# Heavy-Chain and Light-Chain Mutations in an Antibody Fv Against a Mur Ligase Domain-Containing Protein from Desulfosarcina

The most distinctive feature of this site is an exposed tyrosine in a loop near the target's N-terminus, flanked by lysines on one side and facing an aspartate from a neighboring loop. The target is a Mur ligase domain-containing protein from Desulfosarcina; Mur ligases help build the bacterial cell wall. All structures and binding outcomes here are computed, not measured.

Target sequence: MYLKKYHIHFVGIGGIGMSGIAELLLNLGYRVSGSDVKASDITVNLARLGGIIHIGHRAEQIVDADVVVVSSAIDRQNPEVSAARQAAIPVIPRAEM

Starting antibody, heavy chain then light chain: VH: EVQLQESGPSLVKPSQTLSLTCSVTGDSSTITRLSWIRKFPGNKLEYMGYINILGEPTYHPSLKSRISITRDTSKNQYYLQLNSVTTEDTATYYCASKAGEVWGAGTTVTVSS VL: DIVLTQSPATLSVTPGDSVSLSCRASQSVYKFLHWYQQKSHESPRLLIKYATERHSGIPSRFSGSGSGTDFTLSINSVETEDFGMYFCQQDYSATKTFGGGTKLEIK

Here is the predicted structure of the unmutated complex.
């Protein structure tokens, strides 16, 4: 009798494709967090829906994530991606969501 | 609420394979990473390895040649195999969820002739 | 492997005392550090996750602090049920490791 608590973290959450998937997951009751280099109407709307949004990229932002989702635009040296890989947290492309 | 429970033999002979099962009951959808951890006599803990949400295992380097962690999601079960055991593998074995939020009760395995 | 050094190895206190347990990592683990309690004949119990987050149901007298390489578990006004072993564990590297433990015992 309890809802799923999977935590999906998005690197570059403010992109159109990323934000669409993030919004869907929020509506399904998943925990969603993400980061982007700048705030936008998209990131404000995701925060309004209950997403945990960070501006900027920092390794600590992937705390307790079960999976990290990246778009093709994300630099491989991104500190969140590096921390996820160091911790053996799965990093998957958006298309596999 | 979710619960974990280990099962398997309590006595294994040297050179044999130790096989343990971790069974998940309750809300199994909250288990995204499953770890195997053991406690030696003398209160020392070793993180043996884990299997992630995609089914990919990661093993402690000292065990990598003889350990296997697998799962069967249809049965809500996770498995530990440890080959070629010695008396130094005598320990209490636990399965635990991500960050140790849930632990099984533990099962004591003695390796002895 | 990232080595976690816990100190002191044993800490003898009277109920009501406040104590601090140290965990030092051989390299930065950021905030990927967990604290567990294990009493005799019991499974470990999560106290603090990610350096500072108290787990659900853990009394407020337990708190965690630190990041990087230096971490502290604080217990304000130790109660008789708090005696036992305390372990830190880093969750930053793929090879997860535990500290050697601190035994909290009655003086």
């Amino acid at each position: 009798m309890y809802l799923k608590k999977y935590h999906i973290h998005f690197v570059g959450i403010g992109g159109i494709g990323m934000s669409g998937i993030a919004e869907l997951l929020l509506n399904l009751g998943y925990r969603v967090s993400g980061s982007d280099v700048k705030a936008s109407d998209i990131t404000v709307n995701l925060a309004r829906l209950g997403g945990i949004i960070h501006i900027g990229h920092r390794a600590e932002q992937i705390v307790d994530a079960d999976v990290v989702v990246v778009s093709s635009a994300i630099d491989r040296q991104n500190p969140e991606v590096s921390a996820a890989r160091q911790a053996a947290i799965p990093v998957i492309p958006r298309a596999e969501m | 609420e979710v619960q974990l429970q280990e099962s398997g033999p309590s006595l294994v002979k040297p050179s044999q394979t130790l096989s343990l099962t971790c069974s998940v009951t309750g809300d199994s959808s909250t288990i995204t990473r499953l770890s195997w951890i053991r406690k030696f006599p003398g209160n020392k803990l070793e993180y043996m390895g884990y299997i992630n949400i995609l089914g990919e295992p990661t093993y402690h380097p000292s065990l990598k040649s003889r350990i296997s962690i697998t799962r069967d999601t249809s049965k809500n079960q996770y498995y530990l195999q440890l080959n070629s055991v010695t008396t130094e593998d005598t320990a209490t074995y636990y399965c635990a969820s991500k960050a140790g939020e849930v632990w099984g009760a533990g099962t004591t395995v003695t390796v002895s002739s | 492997d990232i080595v976690l050094t816990q100190s002191p190895a044993t800490l003898s206190v009277t109920p009501g005392d406040s104590v601090s347990l140290s965990c030092r990592a051989s390299q930065s683990v950021y905030k990927f550090l967990h604290w567990y309690q294990q009493k005799s004949h019991e499974s470990p119990r999560l106290l603090i996750k990610y350096a500072t987050e108290r787990h659900s149901g853990i009394p407020s007298r337990f708190s965690g602090s630190g990041s990087g390489t230096d971490f502290t578990l604080s217990i304000n006004s130790v109660e008789t049920e708090d005696f036992g072993m305390y372990f830190c564990q880093q969750d930053y590297s793929a090879t997860k490791t535990f500290g050697g433990g601190t035994k909290l015992e009655i003086k």

Residues are numbered sequentially along each chain. The tyrosine is target Tyr6, and the aspartate is target Asp66. In the starting model, heavy-chain Thr32 and Ile53 pack against Tyr6, while heavy-chain Lys98 forms a salt bridge with Asp66. Heavy-chain Asn52 and Leu54 cover target Pro90. The light chain sits over a helical patch: Tyr30 on target Ala59 and Glu60, Phe32 on Ile62 and Val63, and Tyr92 on Gln86. Light-chain Tyr50 reaches Val63 and Asp64.

## 1. Heavy-chain T30Y + light-chain Y92F

Under heavy-chain T30Y (CDR-H1) + light-chain Y92F (CDR-L3), predicted affinity for the target goes up. Heavy-chain Thr30 has no steady target contact, whereas Tyr30 packs on target Lys5. Light-chain Tyr92 packs on Gln86; Phe92 keeps that contact and adds Ala83. A plausible reason is the added aromatic surface at one position and the less polar ring at the other, but the pair cannot be separated. Both mutations are carried forward.

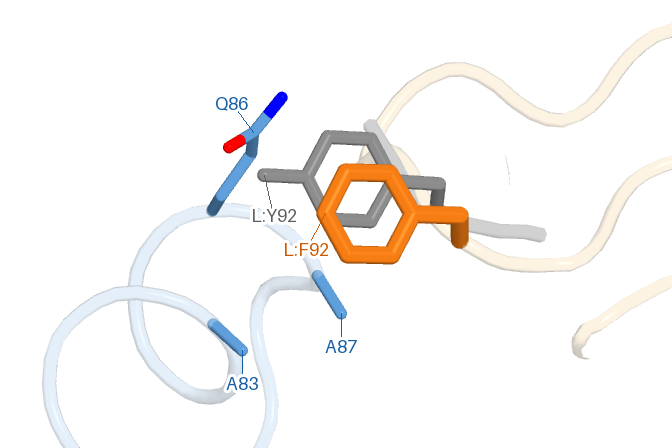
Light-chain Y92F near target Ala83, Gln86 and Ala87, with the old side chain in gray, the new one in orange and the target's residues in blue. Each close-up shows one of several predicted models, with close polar atoms joined by dashes; some don't hold up in repeat predictions, and the text doesn't count them.

## 2. Light-chain L33F

The binder with light-chain L33F, in CDR-L1, is expected to bind the target more avidly than the parent. Neither Leu33 nor Phe33 has a steady target contact, so any benefit must be indirect. Elsewhere in the model, heavy-chain Lys98 gains a salt bridge with target Asp64, and light-chain Tyr50 gains a hydrogen bond to the same aspartate. Heavy-chain Glu101 also comes close to Asp64, an unfavorable pairing of like charges. The contacts do not show how Phe33 would cause these shifts. L33F joins the parent.

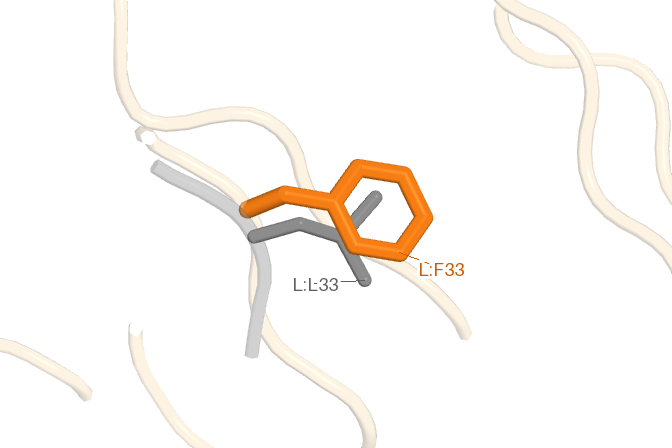
Light-chain L33F, with no target residue close enough to be drawn.

## 3. Heavy-chain Y30S + light-chain F92Y

For heavy-chain Y30S + light-chain F92Y, predicted binding to the target is lower. Heavy-chain Tyr30 packs on target Lys4 in the parent; the much smaller Ser30 packs on Lys5 instead. Light-chain Tyr92 keeps Gln86 and the backbone hydrogen bond with Ala87 but gives up Ala83, perhaps because its hydroxyl suits that nonpolar neighbor less well. The Lys98 and Tyr50 bonds to Asp64 also disappear. Either mutation could be responsible, and the parent is unchanged.

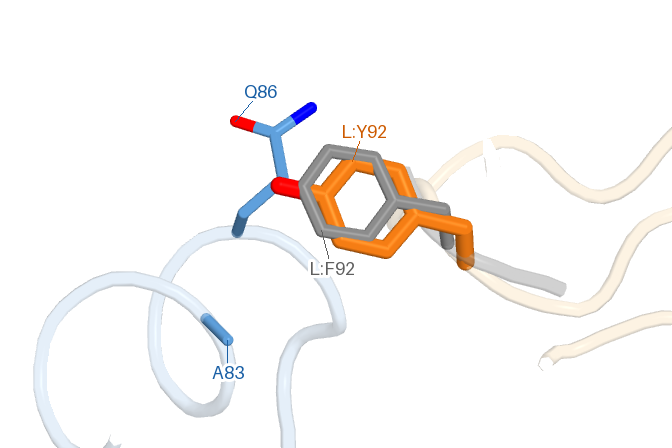
Light-chain F92Y beside target Ala83 and Gln86.

## 4. Heavy-chain S29D

Under heavy-chain S29D, in CDR-H1, predicted affinity for the target holds steady. Ser29 makes only light contact with target Lys4, Lys5 and Tyr6. Asp29 touches Met1, Tyr2, Leu3, Lys5 and Tyr6 just as lightly. A negative charge near lysines might look attractive, but the model shows no salt bridge, which may be why little changes. The parent keeps Ser29.

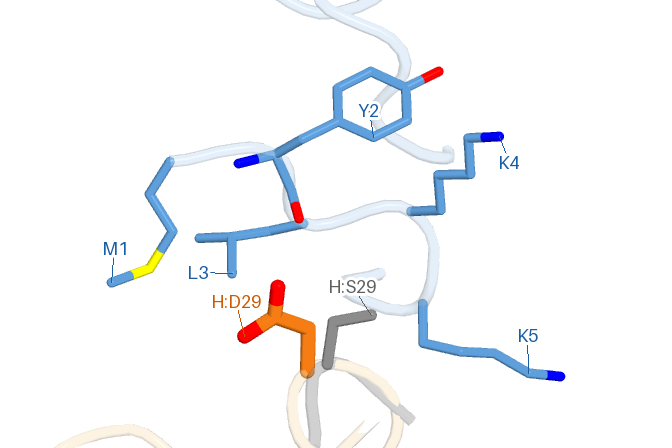
Heavy-chain S29D near target Met1, Tyr2, Leu3, Lys4 and Lys5.

## 5. Light-chain D91F + light-chain F92D

The binder with light-chain D91F + F92D, neighbors in CDR-L3, is expected to bind the target far less avidly than the parent. In the parent, Asp91 only grazes target Ala87, while Phe92 packs on Ala83 and Gln86. The new model places the antibody differently: Phe91 packs on target Tyr6, and Asp92 forms a salt bridge with Lys5 and a hydrogen bond to target Tyr30. These new contacts evidently do not compensate in the prediction. The charged Asp92 cannot replace Phe92's nonpolar surface, though the double change and altered pose prevent a firm assignment. Neither mutation is kept.

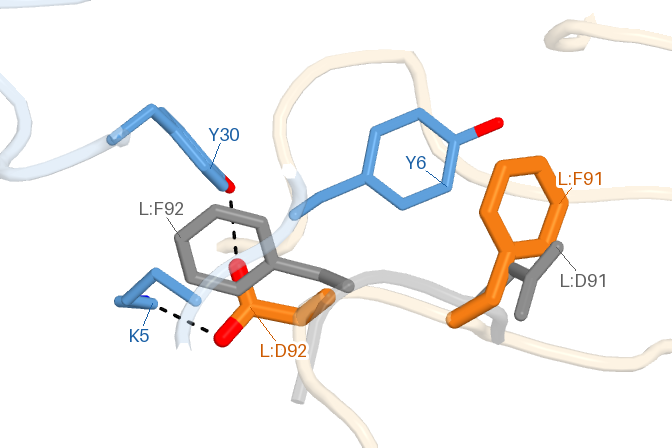
Light-chain D91F and F92D near target Lys5, Tyr6 and Tyr30, with the old binder laid onto the new pose.

## 6. Heavy-chain I53V + light-chain Y30H

For heavy-chain I53V (CDR-H2) + light-chain Y30H (CDR-L1), predicted binding to the target is higher. Heavy-chain Val53 is slightly smaller than Ile53 but still packs on target Tyr6 and Asp66. Light-chain His30 keeps Tyr30's contacts with Ala59 and Glu60 and adds a hydrogen bond to Glu60. That polar contact with an acidic residue is a reasonable candidate for the gain, although the mutations are not tested apart. Heavy-chain Tyr50 also gains a hydrogen bond to the backbone of target Ala88. Both mutations enter the parent.

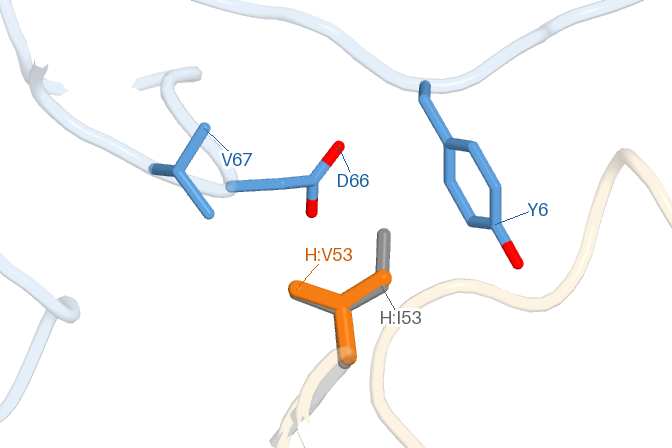
Heavy-chain I53V against target Tyr6, Asp66 and Val67.

## 7. Light-chain H30F + light-chain F92L

Under light-chain H30F + F92L, predicted affinity for the target goes down. His30 packs on target Ala59 and Glu60 and hydrogen-bonds to Glu60; Phe30 retains only Ala59. Leu92 still packs on Gln86 and keeps the backbone bond with Ala87 but loses Ala83. Phe30 cannot offer a side-chain hydrogen bond to Glu60, and Leu92 lacks an aromatic ring, so either change may contribute. The parent stays as it was.

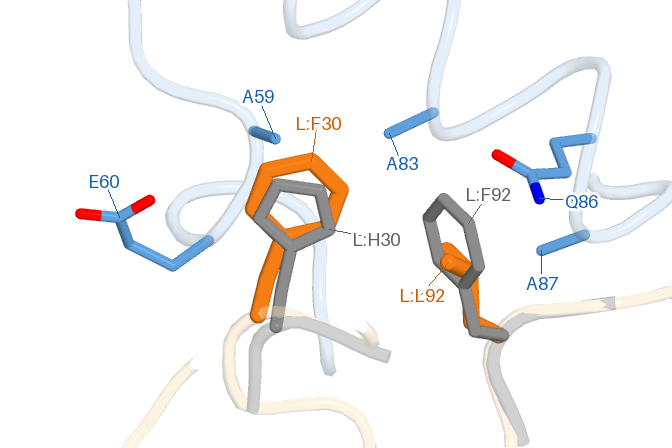
Light-chain H30F and F92L near target Ala59, Glu60, Ala83, Gln86 and Ala87.

## 8. Heavy-chain Y30W + light-chain F92Q

The binder with heavy-chain Y30W + light-chain F92Q is expected to bind the target far less avidly than the parent. Heavy-chain Tyr30 packs on target Leu3 and Lys4 and hydrogen-bonds to the backbone of Leu3; Trp30 keeps only Lys4. Light-chain Gln92 gains a hydrogen bond to target Gln86 but no longer packs on Ala83 or Gln86. The trade of nonpolar surface for a polar contact may be costly here, though Trp30 could share the blame. Neither mutation is carried forward.

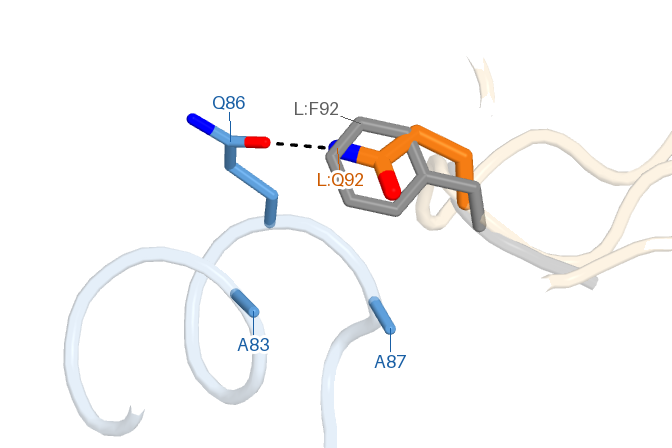
Light-chain F92Q beside target Ala83, Gln86 and Ala87.

## 9. Heavy-chain D27W + light-chain S93M

For heavy-chain D27W (CDR-H1) + light-chain S93M (CDR-L3), predicted binding to the target is lower. Heavy-chain position 27 has no steady target contact before or after. Light-chain Ser93 and Met93 both touch target Gln86 and Ala87 only lightly. The visible losses lie elsewhere: heavy-chain Tyr50 drops its hydrogen bonds to the backbone of Ala87 and Ala88, and heavy-chain Lys98 no longer packs on Asp66. The local contacts do not explain why. The parent is retained.

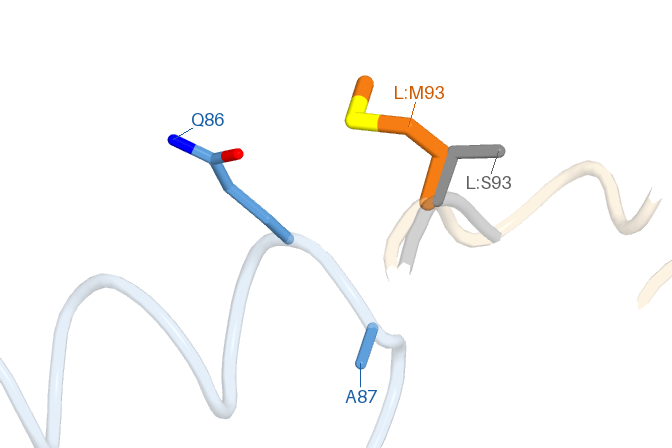
Light-chain S93M near target Gln86 and Ala87.

## 10. Heavy-chain V53G + light-chain D91R

Under heavy-chain V53G + light-chain D91R, predicted affinity for the target goes down by a large margin. In the parent, heavy-chain Val53 packs on target Tyr6 and Asp66, and light-chain Asp91 lightly touches Ala87. The new model is too uncertain for its contacts to be read. Glycine has no side chain to cover Tyr6, which may matter, but the charge reversal at Asp91 is an equally open explanation. Both mutations are set aside.

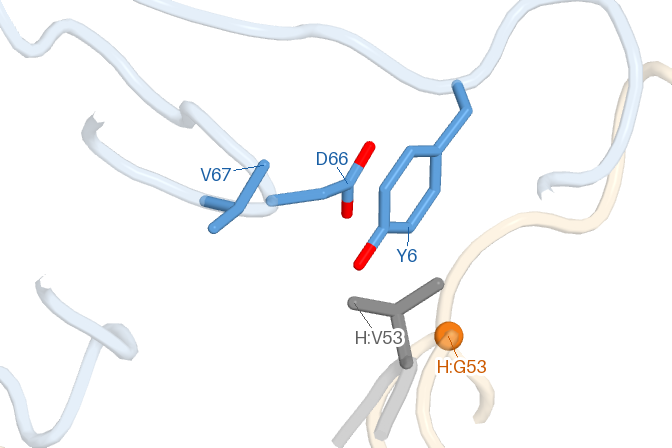
Heavy-chain V53G near target Tyr6, Asp66 and Val67.

## 11. Heavy-chain Y50N + heavy-chain L54G

The binder with heavy-chain Y50N + L54G, both in CDR-H2, is expected to bind the target about as avidly as the parent. Tyr50's hydrogen bonds to the backbone of target Ala87 and Ala88 vanish, as does Leu54's packing on Pro90. Heavy-chain Asn52 also leaves Pro90. Light-chain Phe32, meanwhile, gains contact with Ala83 and Ala87, which may offset some of the loss. The result suggests that this edge tolerates smaller side chains, at least in combination. The parent does not change.

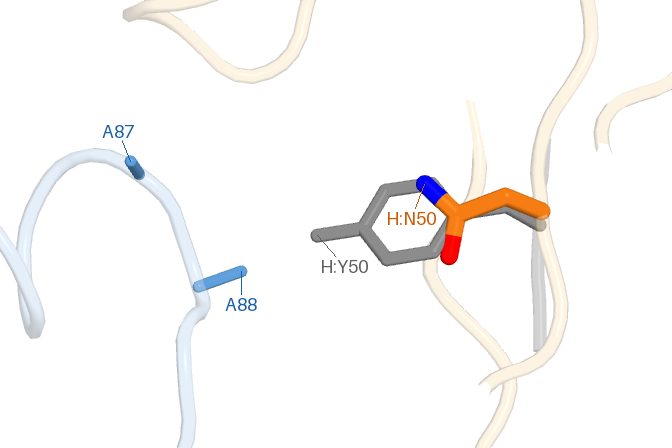
Heavy-chain Y50N near target Ala87 and Ala88.

## 12. Heavy-chain T32V + light-chain H30Y

For heavy-chain T32V + light-chain H30Y, predicted binding to the target is far lower. Heavy-chain Val32 still packs on target Tyr6 and Asp66 but loses Thr32's hydrogen bond to Asp66. Light-chain Tyr30 still packs on Ala59 and Glu60 but loses His30's hydrogen bond to Glu60. Each change keeps the packing and removes a polar link to an acidic residue, a likely though unseparated cause. The parent keeps Thr32 and His30.

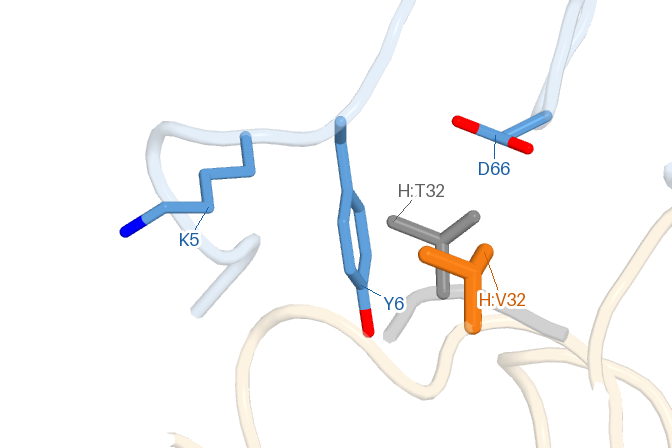
Heavy-chain T32V near target Lys5, Tyr6 and Asp66.

## 13. Light-chain Y50R

Under light-chain Y50R, in CDR-L2, predicted affinity for the target goes down. Tyr50 packs on target Val63 and Asp64 and hydrogen-bonds to Asp64. Arg50 keeps only Val63. Its positive charge might be expected to suit Asp64, yet the model shows no such contact, so losing the tyrosine's interactions is the simpler reading. The parent keeps Tyr50.

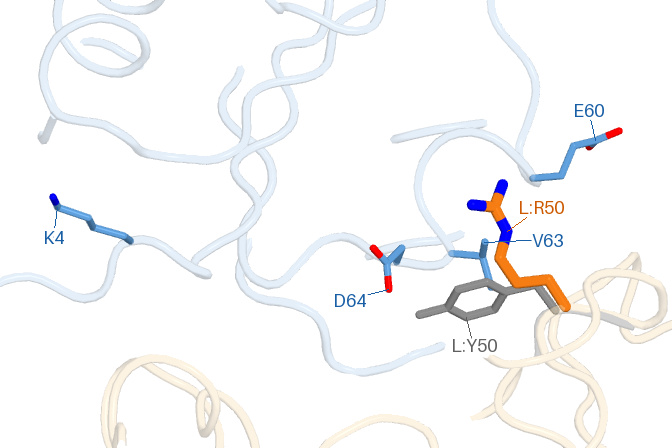
Light-chain Y50R near target Lys4, Glu60, Val63 and Asp64.

## 14. Heavy-chain S29D + heavy-chain Y30S

The binder with heavy-chain S29D + Y30S is expected to bind the target about as avidly as the parent. Asp29 touches Tyr2, Leu3 and Lys5 lightly, much as Ser29 touches its neighbors. Ser30 packs on Lys5 but loses Tyr30's contacts with Leu3 and Lys4. Heavy-chain Tyr50 and Lys98 also lose contacts, yet the prediction barely moves, so Tyr30 may be helpful without being essential. Neither mutation is adopted.

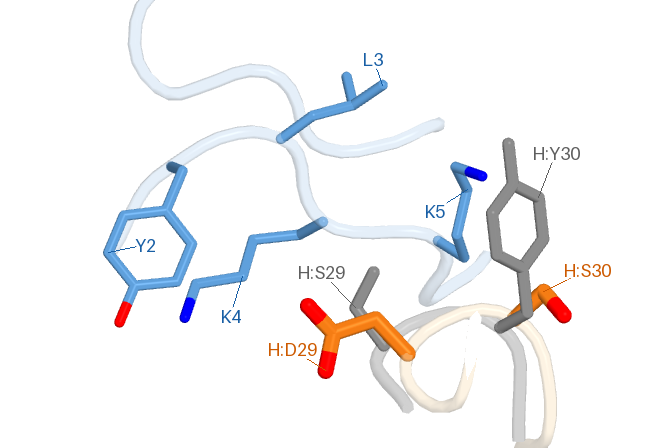
Heavy-chain S29D and Y30S near target Tyr2, Leu3, Lys4 and Lys5.

## 15. Heavy-chain L54Q + light-chain F92P

For heavy-chain L54Q + light-chain F92P, predicted binding to the target is far lower. Heavy-chain Gln54 leaves target Pro90 and only grazes Val63. Light-chain Pro92 loses Ala83, Gln86 and the backbone bond with Ala87, packing instead on target Tyr6 and Tyr30 as the antibody shifts. Proline is smaller than phenylalanine and not aromatic, so it may fill the original contact poorly, but the paired mutation leaves doubt. The parent is unchanged.

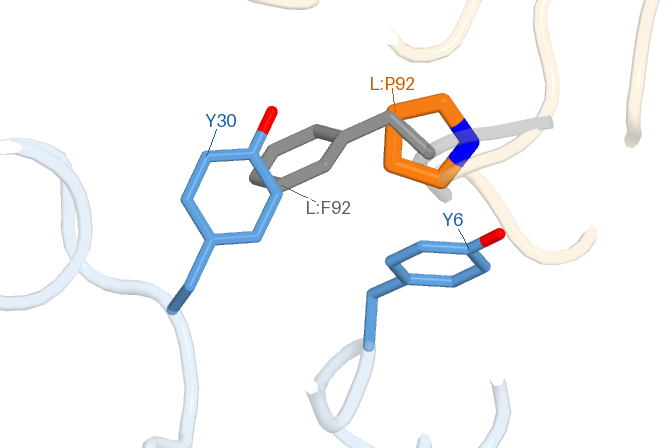
Light-chain F92P near target Tyr6 and Tyr30, with the old binder laid onto the new pose.

## 16. Light-chain A94L

Under light-chain A94L, in CDR-L3, predicted affinity for the target holds steady. Ala94 and Leu94 both make a backbone hydrogen bond with target Gln86. Leu94 also packs on Ala88, and light-chain Phe32 gains contact with Ala87. This extra nonpolar contact brings no clear predicted benefit, and the contacts do not show why. The parent keeps Ala94.

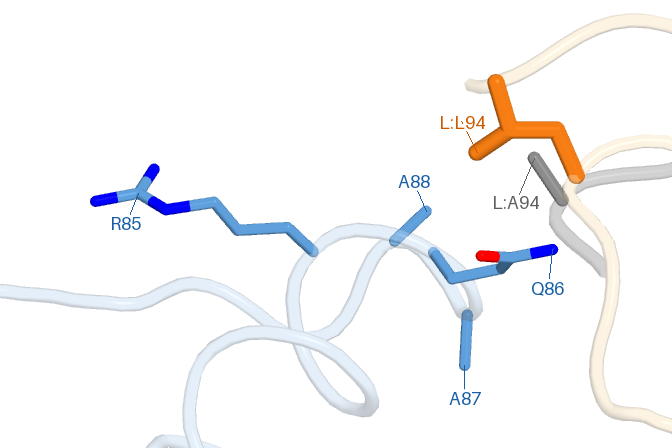
Light-chain A94L near target Arg85, Gln86, Ala87 and Ala88.

## The resulting design

The overall best is the parent established at step 6. It carries heavy-chain T30Y + I53V and light-chain Y30H + L33F + Y92F, and is predicted to bind far better than the starting antibody.

Final antibody, heavy chain then light chain: VH: EVQLQESGPSLVKPSQTLSLTCSVTGDSSYITRLSWIRKFPGNKLEYMGYINVLGEPTYHPSLKSRISITRDTSKNQYYLQLNSVTTEDTATYYCASKAGEVWGAGTTVTVSS VL: DIVLTQSPATLSVTPGDSVSLSCRASQSVHKFFHWYQQKSHESPRLLIKYATERHSGIPSRFSGSGSGTDFTLSINSVETEDFGMYFCQQDFSATKTFGGGTKLEIK

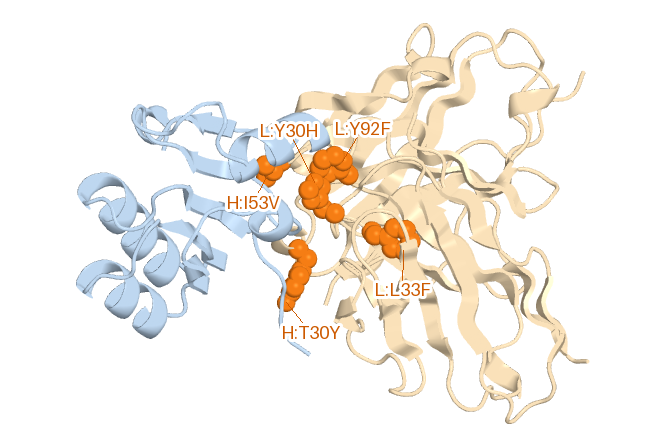
The whole final complex, with the target in pale blue, the binder in pale orange and the side chains that differ from the start shown as orange spheres.

## What this target wants from a binder

The predictions favor a nonpolar aromatic side chain at light-chain position 92, against target Ala83 and Gln86. Phenylalanine accompanies a gain, while tyrosine, leucine, glutamine, aspartate and proline all accompany losses. Every one of those tests includes a second mutation, so the pattern is suggestive rather than proven.

Around target Tyr6 and Asp66, the predictions favor heavy-chain Thr32, which combines packing with a hydrogen bond, and a compact branched side chain such as valine at position 53. Heavy-chain Lys98 supplies a positive charge facing Asp64 and Asp66; it is never mutated, so its importance is inferred from contacts alone.

On the light chain, a side chain that can both pack and hydrogen-bond suits position 30, beside Glu60, where histidine is favored over tyrosine or phenylalanine, again only in paired tests. Tyrosine at position 50 has clearer support, because replacing it with arginine alone lowers predicted binding. Phenylalanine at position 33 also helps on its own, without touching the target.

Other positions look more forgiving. Heavy-chain Ser29 and light-chain Ala94 accept the single changes tried, and heavy-chain Tyr50 and Leu54 can shrink together without a clear penalty. Tyr30 on the heavy chain appears useful but replaceable. The changes to avoid are those that strip nonpolar surface from light-chain position 92 or polar contacts from the residues facing Glu60, Asp64 and Asp66. A new contact, even a salt bridge, is not enough if the rest of the interface has to move to make it.